# Reshaping a nanobody against a Brevibacillus DUF910 family protein

The target, a DUF910 family protein from Brevibacillus: MSDRNTFHLPEFLRRFQIMIYTGDPLGDWLMIEDEIRDLLTSKVIDKEEFSLAMKEIDKRKRMYADETQ

The starting nanobody, numbered sequentially rather than by an antibody scheme: QVQLVESGGGLVQAGGSLRLSCVVSGSISGRYLMGWYRQAPGKQRELVAAITSGGRTGYVDSVKGRFTISKDNAKKTVYLQMNSLKPEDTADYFCNLFLMGPSGEDVWGQGTQVTVSS

Co-folded model of the target and the binder:
């Protein structure tokens, strides 16, 4: 069964044209989180979308850390 | 032209504390990332802590709970408070500014040496 309701972070980032490459993954995620917070503050997204995006970013940070250990 | 000047390095015994300062000269506008990197002899430079223009901070695991990055916009200064220092923290510490923009400008300070003796 496919998960049609899964939040898709890459599609979300493309939708808002968020493309950030600082040379270090920690810096990249911090800047991306800043962009997403600005979307919330400007009311372009609501708190539910913000929470979903931040949760997915946290998940990817954990997966990255596990792969590099 | 933006320049970064670090200060606050020195010799300290293990368990001690130091506060590094990075003063920004020139004008910064828009979104940026400022960070502290360190380079020990024979190792590659590594990011230690970073802070965004929006105030979001992050740390590598080896310094979490011991180091705190902060900024003072009025003084155009970024700080790294380093507590519970260990000999493995010994390195040359560099302030870095990454400016978002067409050029993606990347500015580095000259570095400040931190030496932690056992």

All structures and outcomes here were computed, and none was measured in an experiment.

## CDR2 and its neighbors

The first step changed the binder's Gly54 to Leu and Arg56 to Ser, and predicted binding improved greatly. Gly54 had made a backbone hydrogen bond to the target's Asp34, whereas Leu rested against that residue. Arg56 had formed a salt bridge with target Glu33 but sat near the positive charge of target Arg37. Ser instead hydrogen-bonded to both Asp34 and Arg37. Relieving repulsion may have helped, though neither replacement was tested alone. Both entered the baseline, the best design so far.

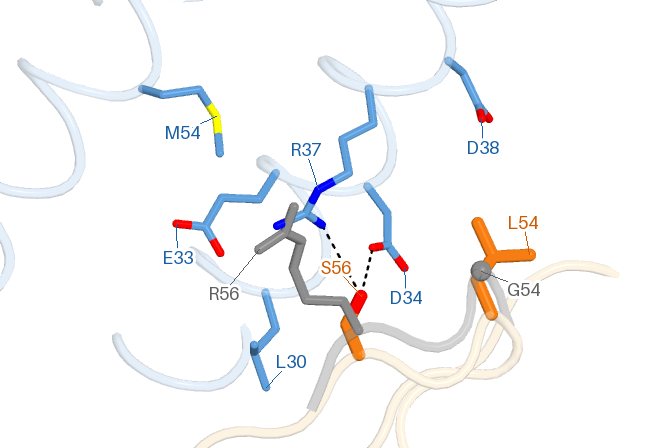
Gly54 to Leu and Arg56 to Ser near target Glu33, Asp34 and Arg37, with old side chains gray, new ones orange and target residues blue. Each close-up shows one of several predicted models, with close polar atoms joined by dashes; the text counts only contacts that most of the models share.

With Leu33 to His in CDR1, predicted affinity fell sharply. Leu had nestled against the target's Thr22, Gly27 and Met31, and the variant could not be placed reliably. A polar ring probably suited this largely nonpolar patch poorly.

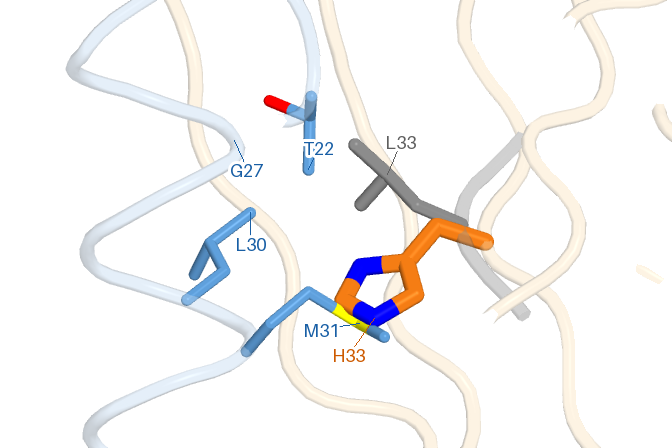
Leu33 to His, overlaid on the baseline pose, with target Thr22, Gly27, Leu30 and Met31.

Against the baseline, Ala50 to Leu with Phe98 to Leu likely tied on predicted binding. Leu50 reached the target's Leu26 and Leu30, where Ala had only grazed Leu30. In CDR3, Leu98 kept target Thr22 but lost Tyr21, and the binder's Met100 lost target Ile20. Gains and losses may have canceled, and the baseline stayed.

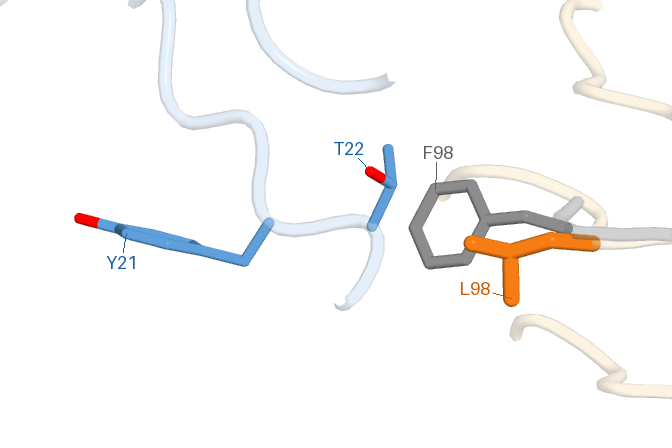
Phe98 to Leu beside target Tyr21 and Thr22.

Carrying Ser56 to Leu and Tyr59 to Trp, the modeled complex appeared far less stable. Leu56 lay against the target's charged Glu33, Asp34 and Arg37 but could not make serine's hydrogen bonds, a plausible cost. Trp59, like Tyr, only brushed target Leu26.

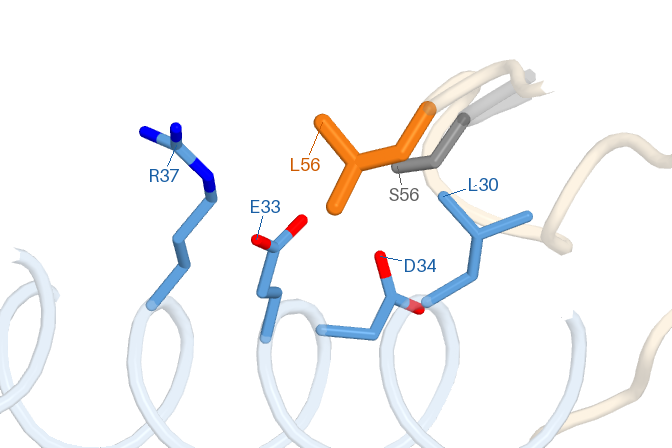
Ser56 to Leu among target Leu30, Glu33, Asp34 and Arg37.

The predicted effect of Thr52 to Ser with Phe98 to Ile was neutral. Ser52 gave up threonine's packing against the target's Leu30, Met31 and Asp34 but kept the hydrogen bond to Asp34, suggesting that the hydroxyl mattered more than the methyl. Ile98 held target Thr22 and lost Tyr21. Neither replacement was kept.

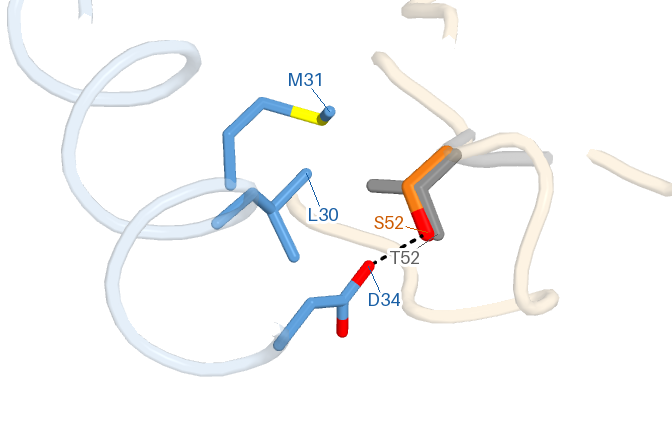
Thr52 to Ser near target Leu30, Met31 and Asp34.

Next came Gly58 to Glu, and the predicted verdict was a large loss. Gly had sat at the fringe of the target's Leu26 and Leu30, and the variant found no dependable binding position. Bulk and charge may both have been unwelcome beside those leucines.

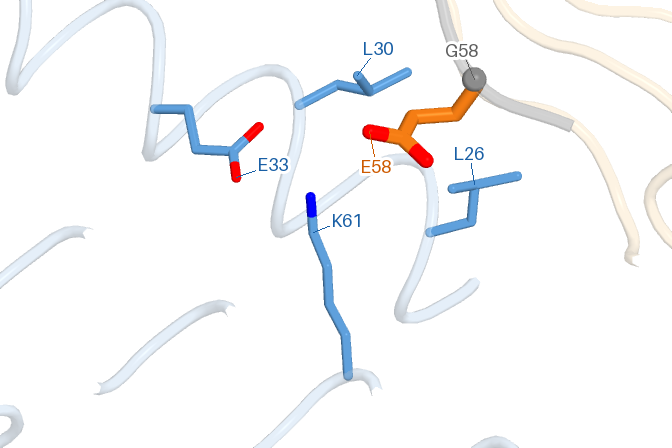
Gly58 to Glu, overlaid on the baseline pose, with target Leu26, Leu30, Glu33 and Lys61.

With Tyr32 to Arg, Leu33 to Ile and Thr52 to Pro, predicted binding deteriorated badly, leaving the complex uncertain. Pro could not supply threonine's hydrogen bond to target Asp34, and Ile branches closer to the backbone than Leu. Arg added charge where Tyr had skimmed target Met31. Any of these could have contributed.

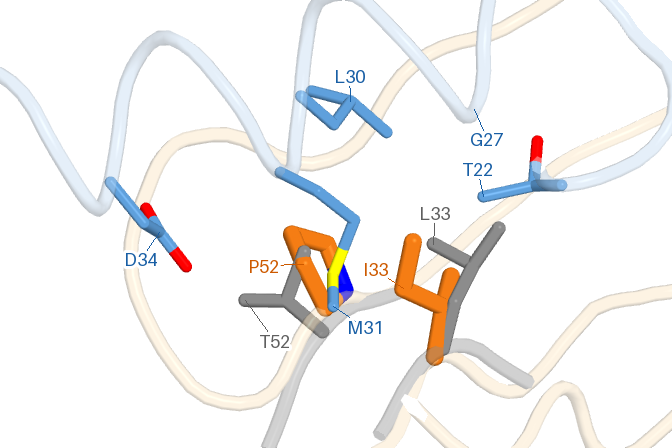
Leu33 to Ile and Thr52 to Pro, overlaid on the baseline pose, with target Thr22, Met31 and Asp34.

## CDR3 and the surrounding contacts

Under Phe98 to Tyr, predicted affinity went up. Tyr kept the ring's contacts with the target's Tyr21 and Thr22 and added Met31. The binder's Leu33 also gained target Leu30, and its Met100 gained target Glu35. The added hydroxyl seemed to allow a snugger fit, and Tyr98 joined the baseline.

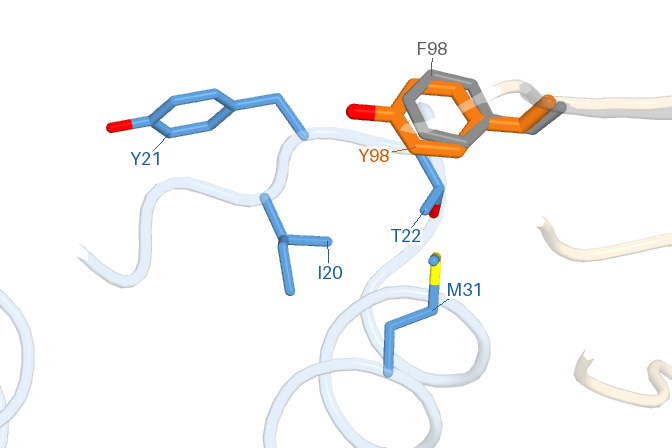
Phe98 to Tyr with target Ile20, Tyr21, Thr22 and Met31.

Tyr32 to Gly, Leu54 to Ile and Tyr98 to Glu together likely lost to the baseline by a wide computed margin. No convincing arrangement emerged. Exchanging the ring that met target Tyr21, Thr22 and Met31 for an acid was one suspect, but the other replacements could not be cleared.

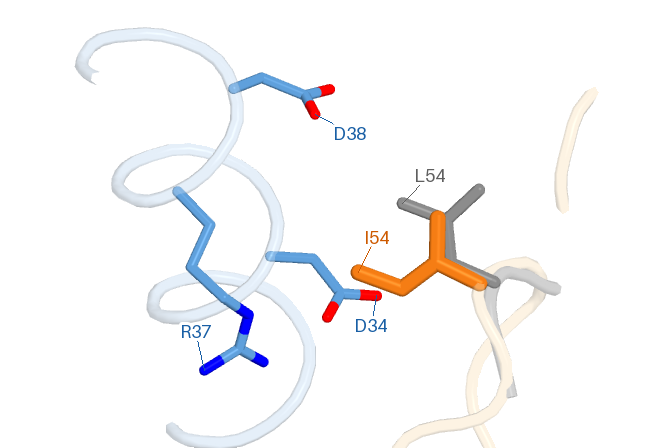
Leu54 to Ile, overlaid on the baseline pose, with target Asp34, Arg37 and Asp38.

Carrying Ser103 to Gly, the modeled complex appeared as stable as the baseline. Neither residue made lasting contact with the target, so there was probably little to gain or lose. Ser stayed.

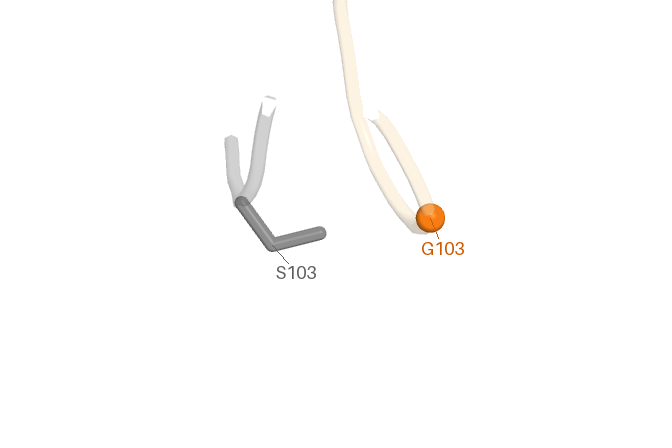
Ser103 to Gly, with the old binder overlaid on the new pose and no target residue close enough to draw.

The predicted effect of Leu54 to Met with Gly58 to Lys was strongly unfavorable, and the binder's placement became unclear. Leu54 had leaned on target Asp34, while Gly58 had bordered target Leu26 and Leu30. Both charges had now fared poorly at position 58, hinting at limited room, although Met54 may have shared the blame.

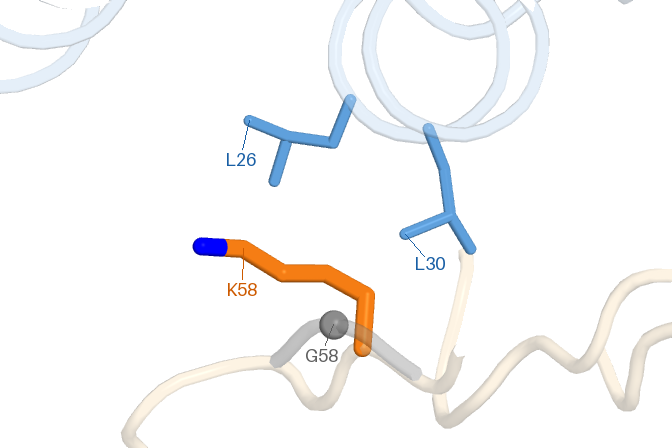
Gly58 to Lys beside target Leu26 and Leu30.

Tyr98 to Asp was tried alone, and the predicted verdict was a heavy loss, with no trustworthy model of the complex. A short acid presumably could not replace the ring's packing against target Tyr21, Thr22 and Met31. Burying its charge would also have been costly.

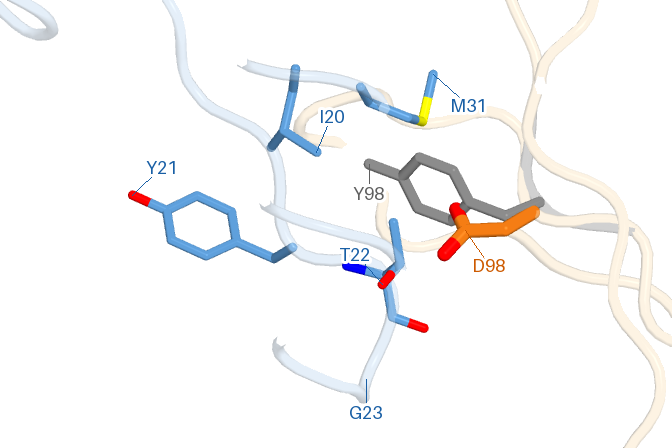
Tyr98 to Asp, overlaid on the baseline pose, with target Ile20, Tyr21, Thr22 and Met31.

## CDR1 and the adjoining loops

For Leu33 to Gly, Tyr59 to Met and Tyr98 to Trp, the takeaway was much weaker predicted binding. The variant had no well-defined position on the target. Gly removed a side chain that had touched target Thr22, Gly27, Leu30 and Met31, so this step said little about Met59 or Trp98 individually.

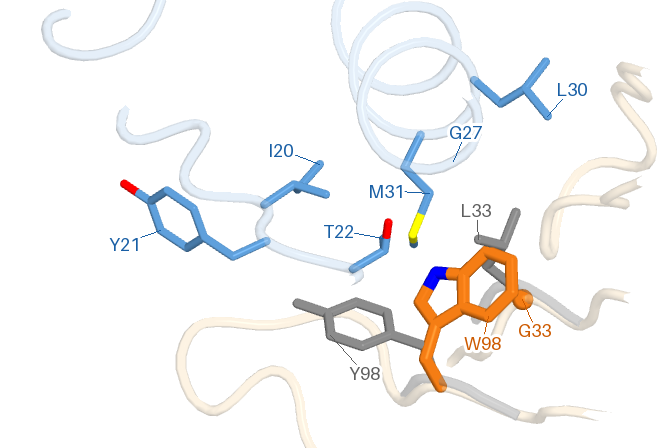
Leu33 to Gly and Tyr98 to Trp, overlaid on the baseline pose, with target Tyr21, Thr22, Leu30 and Met31.

Under Tyr32 to His, Leu33 to Gly and Leu54 to His, predicted affinity dropped steeply, again without a reliable complex. The binder's Tyr32 had been marginal, but both leucines had packed against the target, Leu33 on the Met31 patch and Leu54 on Asp34.

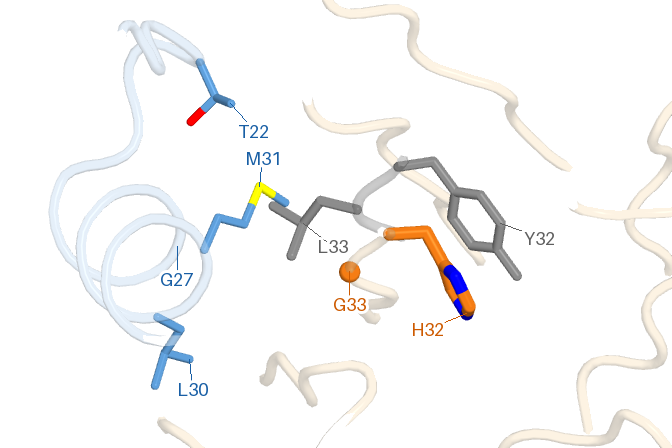
Leu33 to Gly and Tyr32 to His near target Thr22, Gly27, Leu30 and Met31.

Against the baseline, Leu33 to Gly alone likely lost heavily on predicted binding. Its placement was also unresolved, probably because Gly left a gap over target Gly27 and Met31. This replacement could by itself have accounted for the previous two results.

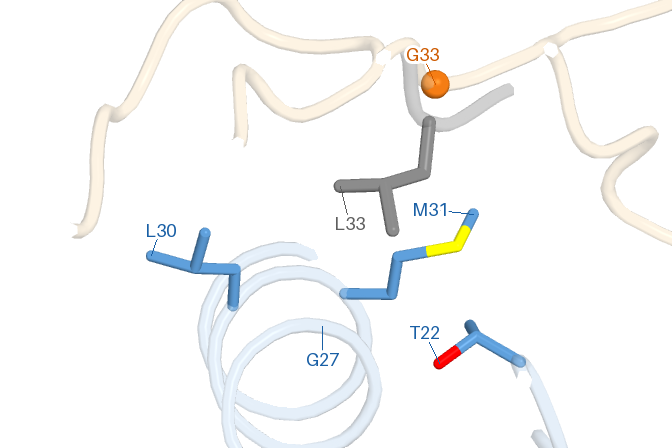
Leu33 to Gly, overlaid on the baseline pose, with target Thr22, Gly27, Leu30 and Met31.

Carrying Leu33 to Ala and Ser56 to Gly, the modeled complex appeared far less stable and could not be pinned down. Ala was probably too short to fill leucine's place, while Gly lacked the hydroxyl that had bonded to target Asp34 and Arg37. The two effects could not be separated.

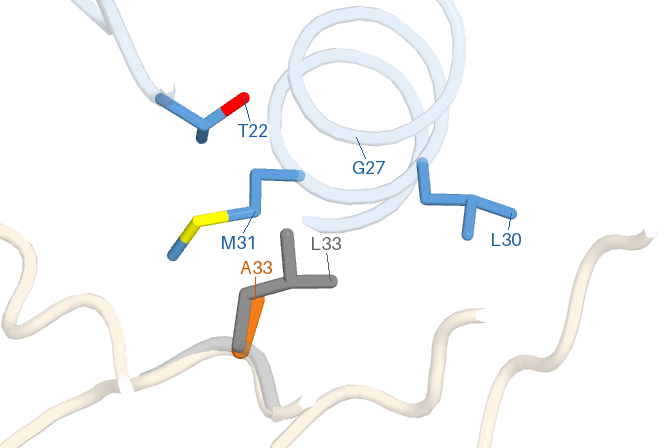
Leu33 to Ala, overlaid on the baseline pose, with target Thr22, Gly27, Leu30 and Met31.

The predicted effect of Tyr32 to His, Leu33 to Met and Asp106 to Asn was favorable. His32 remained at the edge of target Met31, and Met33, flexible and hydrophobic, kept target Thr22, Gly27 and Met31 while losing Leu30. Asn106 hydrogen-bonded to the backbone of target Thr22, where Asp had made no persistent contact.

Elsewhere, the binder's framework Tyr37 and Leu47 gained contacts with target Asp24, and its Ser56 met target Leu30. No single replacement could be credited, and all three entered the baseline.

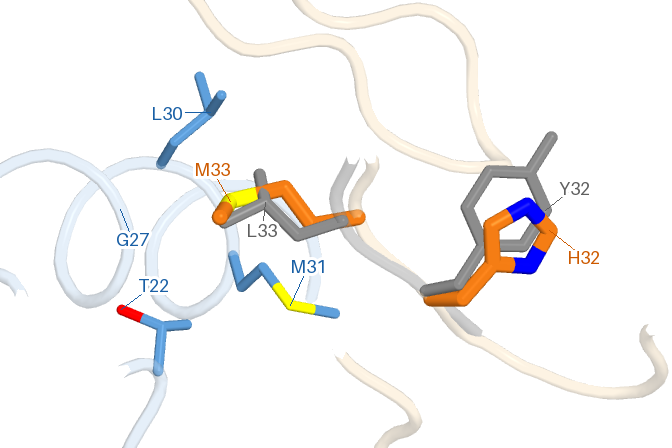
Leu33 to Met and Tyr32 to His with target Thr22, Gly27, Leu30 and Met31.

Then came Ser56 to Asn, Gly58 to Leu and Tyr98 to Ala, and the predicted verdict was a large loss. Asn56 still bonded to target Asp34, and Leu58 reached target Leu26 and Leu30. Ala98 kept only target Thr22, giving up Met31 and Tyr21, including a hydrogen bond that Tyr98 by then made to Tyr21's backbone. The newer framework contacts with target Asp24 also vanished, suggesting that the binder had shifted.

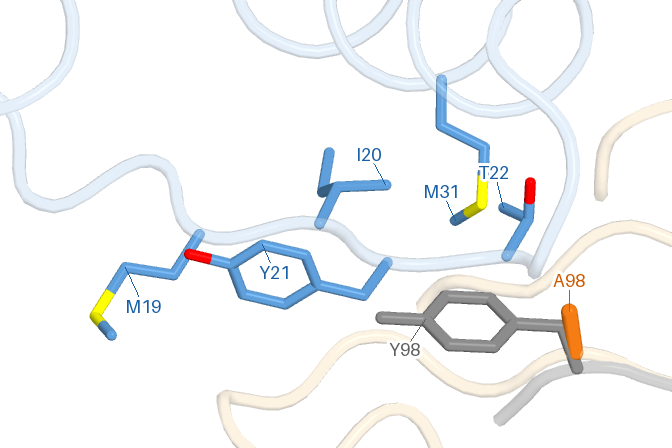
Tyr98 to Ala with target Met19, Ile20, Tyr21, Thr22 and Met31.

## What the target wants

The best design carried Tyr32 to His, Leu33 to Met, Gly54 to Leu, Arg56 to Ser, Phe98 to Tyr and Asp106 to Asn. It was predicted to bind far better than the starting nanobody, through a confidently modeled interface.

Its sequence: QVQLVESGGGLVQAGGSLRLSCVVSGSISGRHMMGWYRQAPGKQRELVAAITSLGSTGYVDSVKGRFTISKDNAKKTVYLQMNSLKPEDTADYFCNLYLMGPSGENVWGQGTQVTVSS

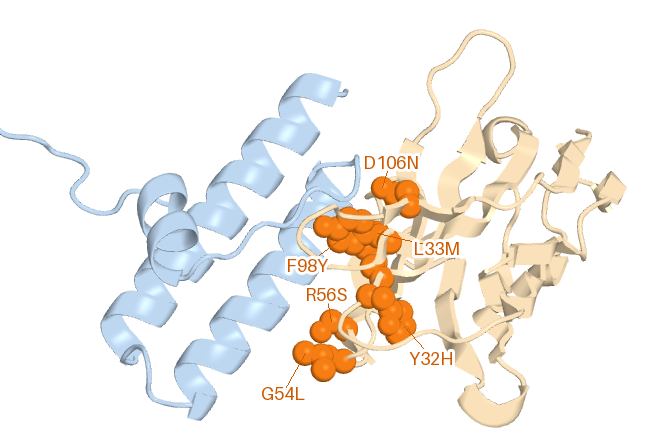
The final complex, with the target pale blue, the binder pale orange and side chains that differ from the start as orange spheres.

The predictions favored a substantial hydrophobic side chain, Leu or Met, at binder position 33, covering target Thr22, Gly27 and Met31. They favored Tyr at position 98, against target Tyr21, Thr22 and Met31. Around target Asp34, they favored small hydroxyl-bearing residues at binder positions 52 and 56, alongside Leu54.

Supporting contacts came from the binder's Arg31, paired with target Glu35 and Asp38, and its Met100, against target Ile20 and Met31. The binder's Asn106 bonded to the backbone of target Thr22, and its framework covered target Asp24 and Leu26.

The clearest things to avoid in the binder, according to the predictions, were Gly or His at 33, Asp at 98 and Glu at 58. Every design that enlarged Gly58 or removed the Ser56 hydroxyl was also predicted to bind far worse, though most carried other replacements too.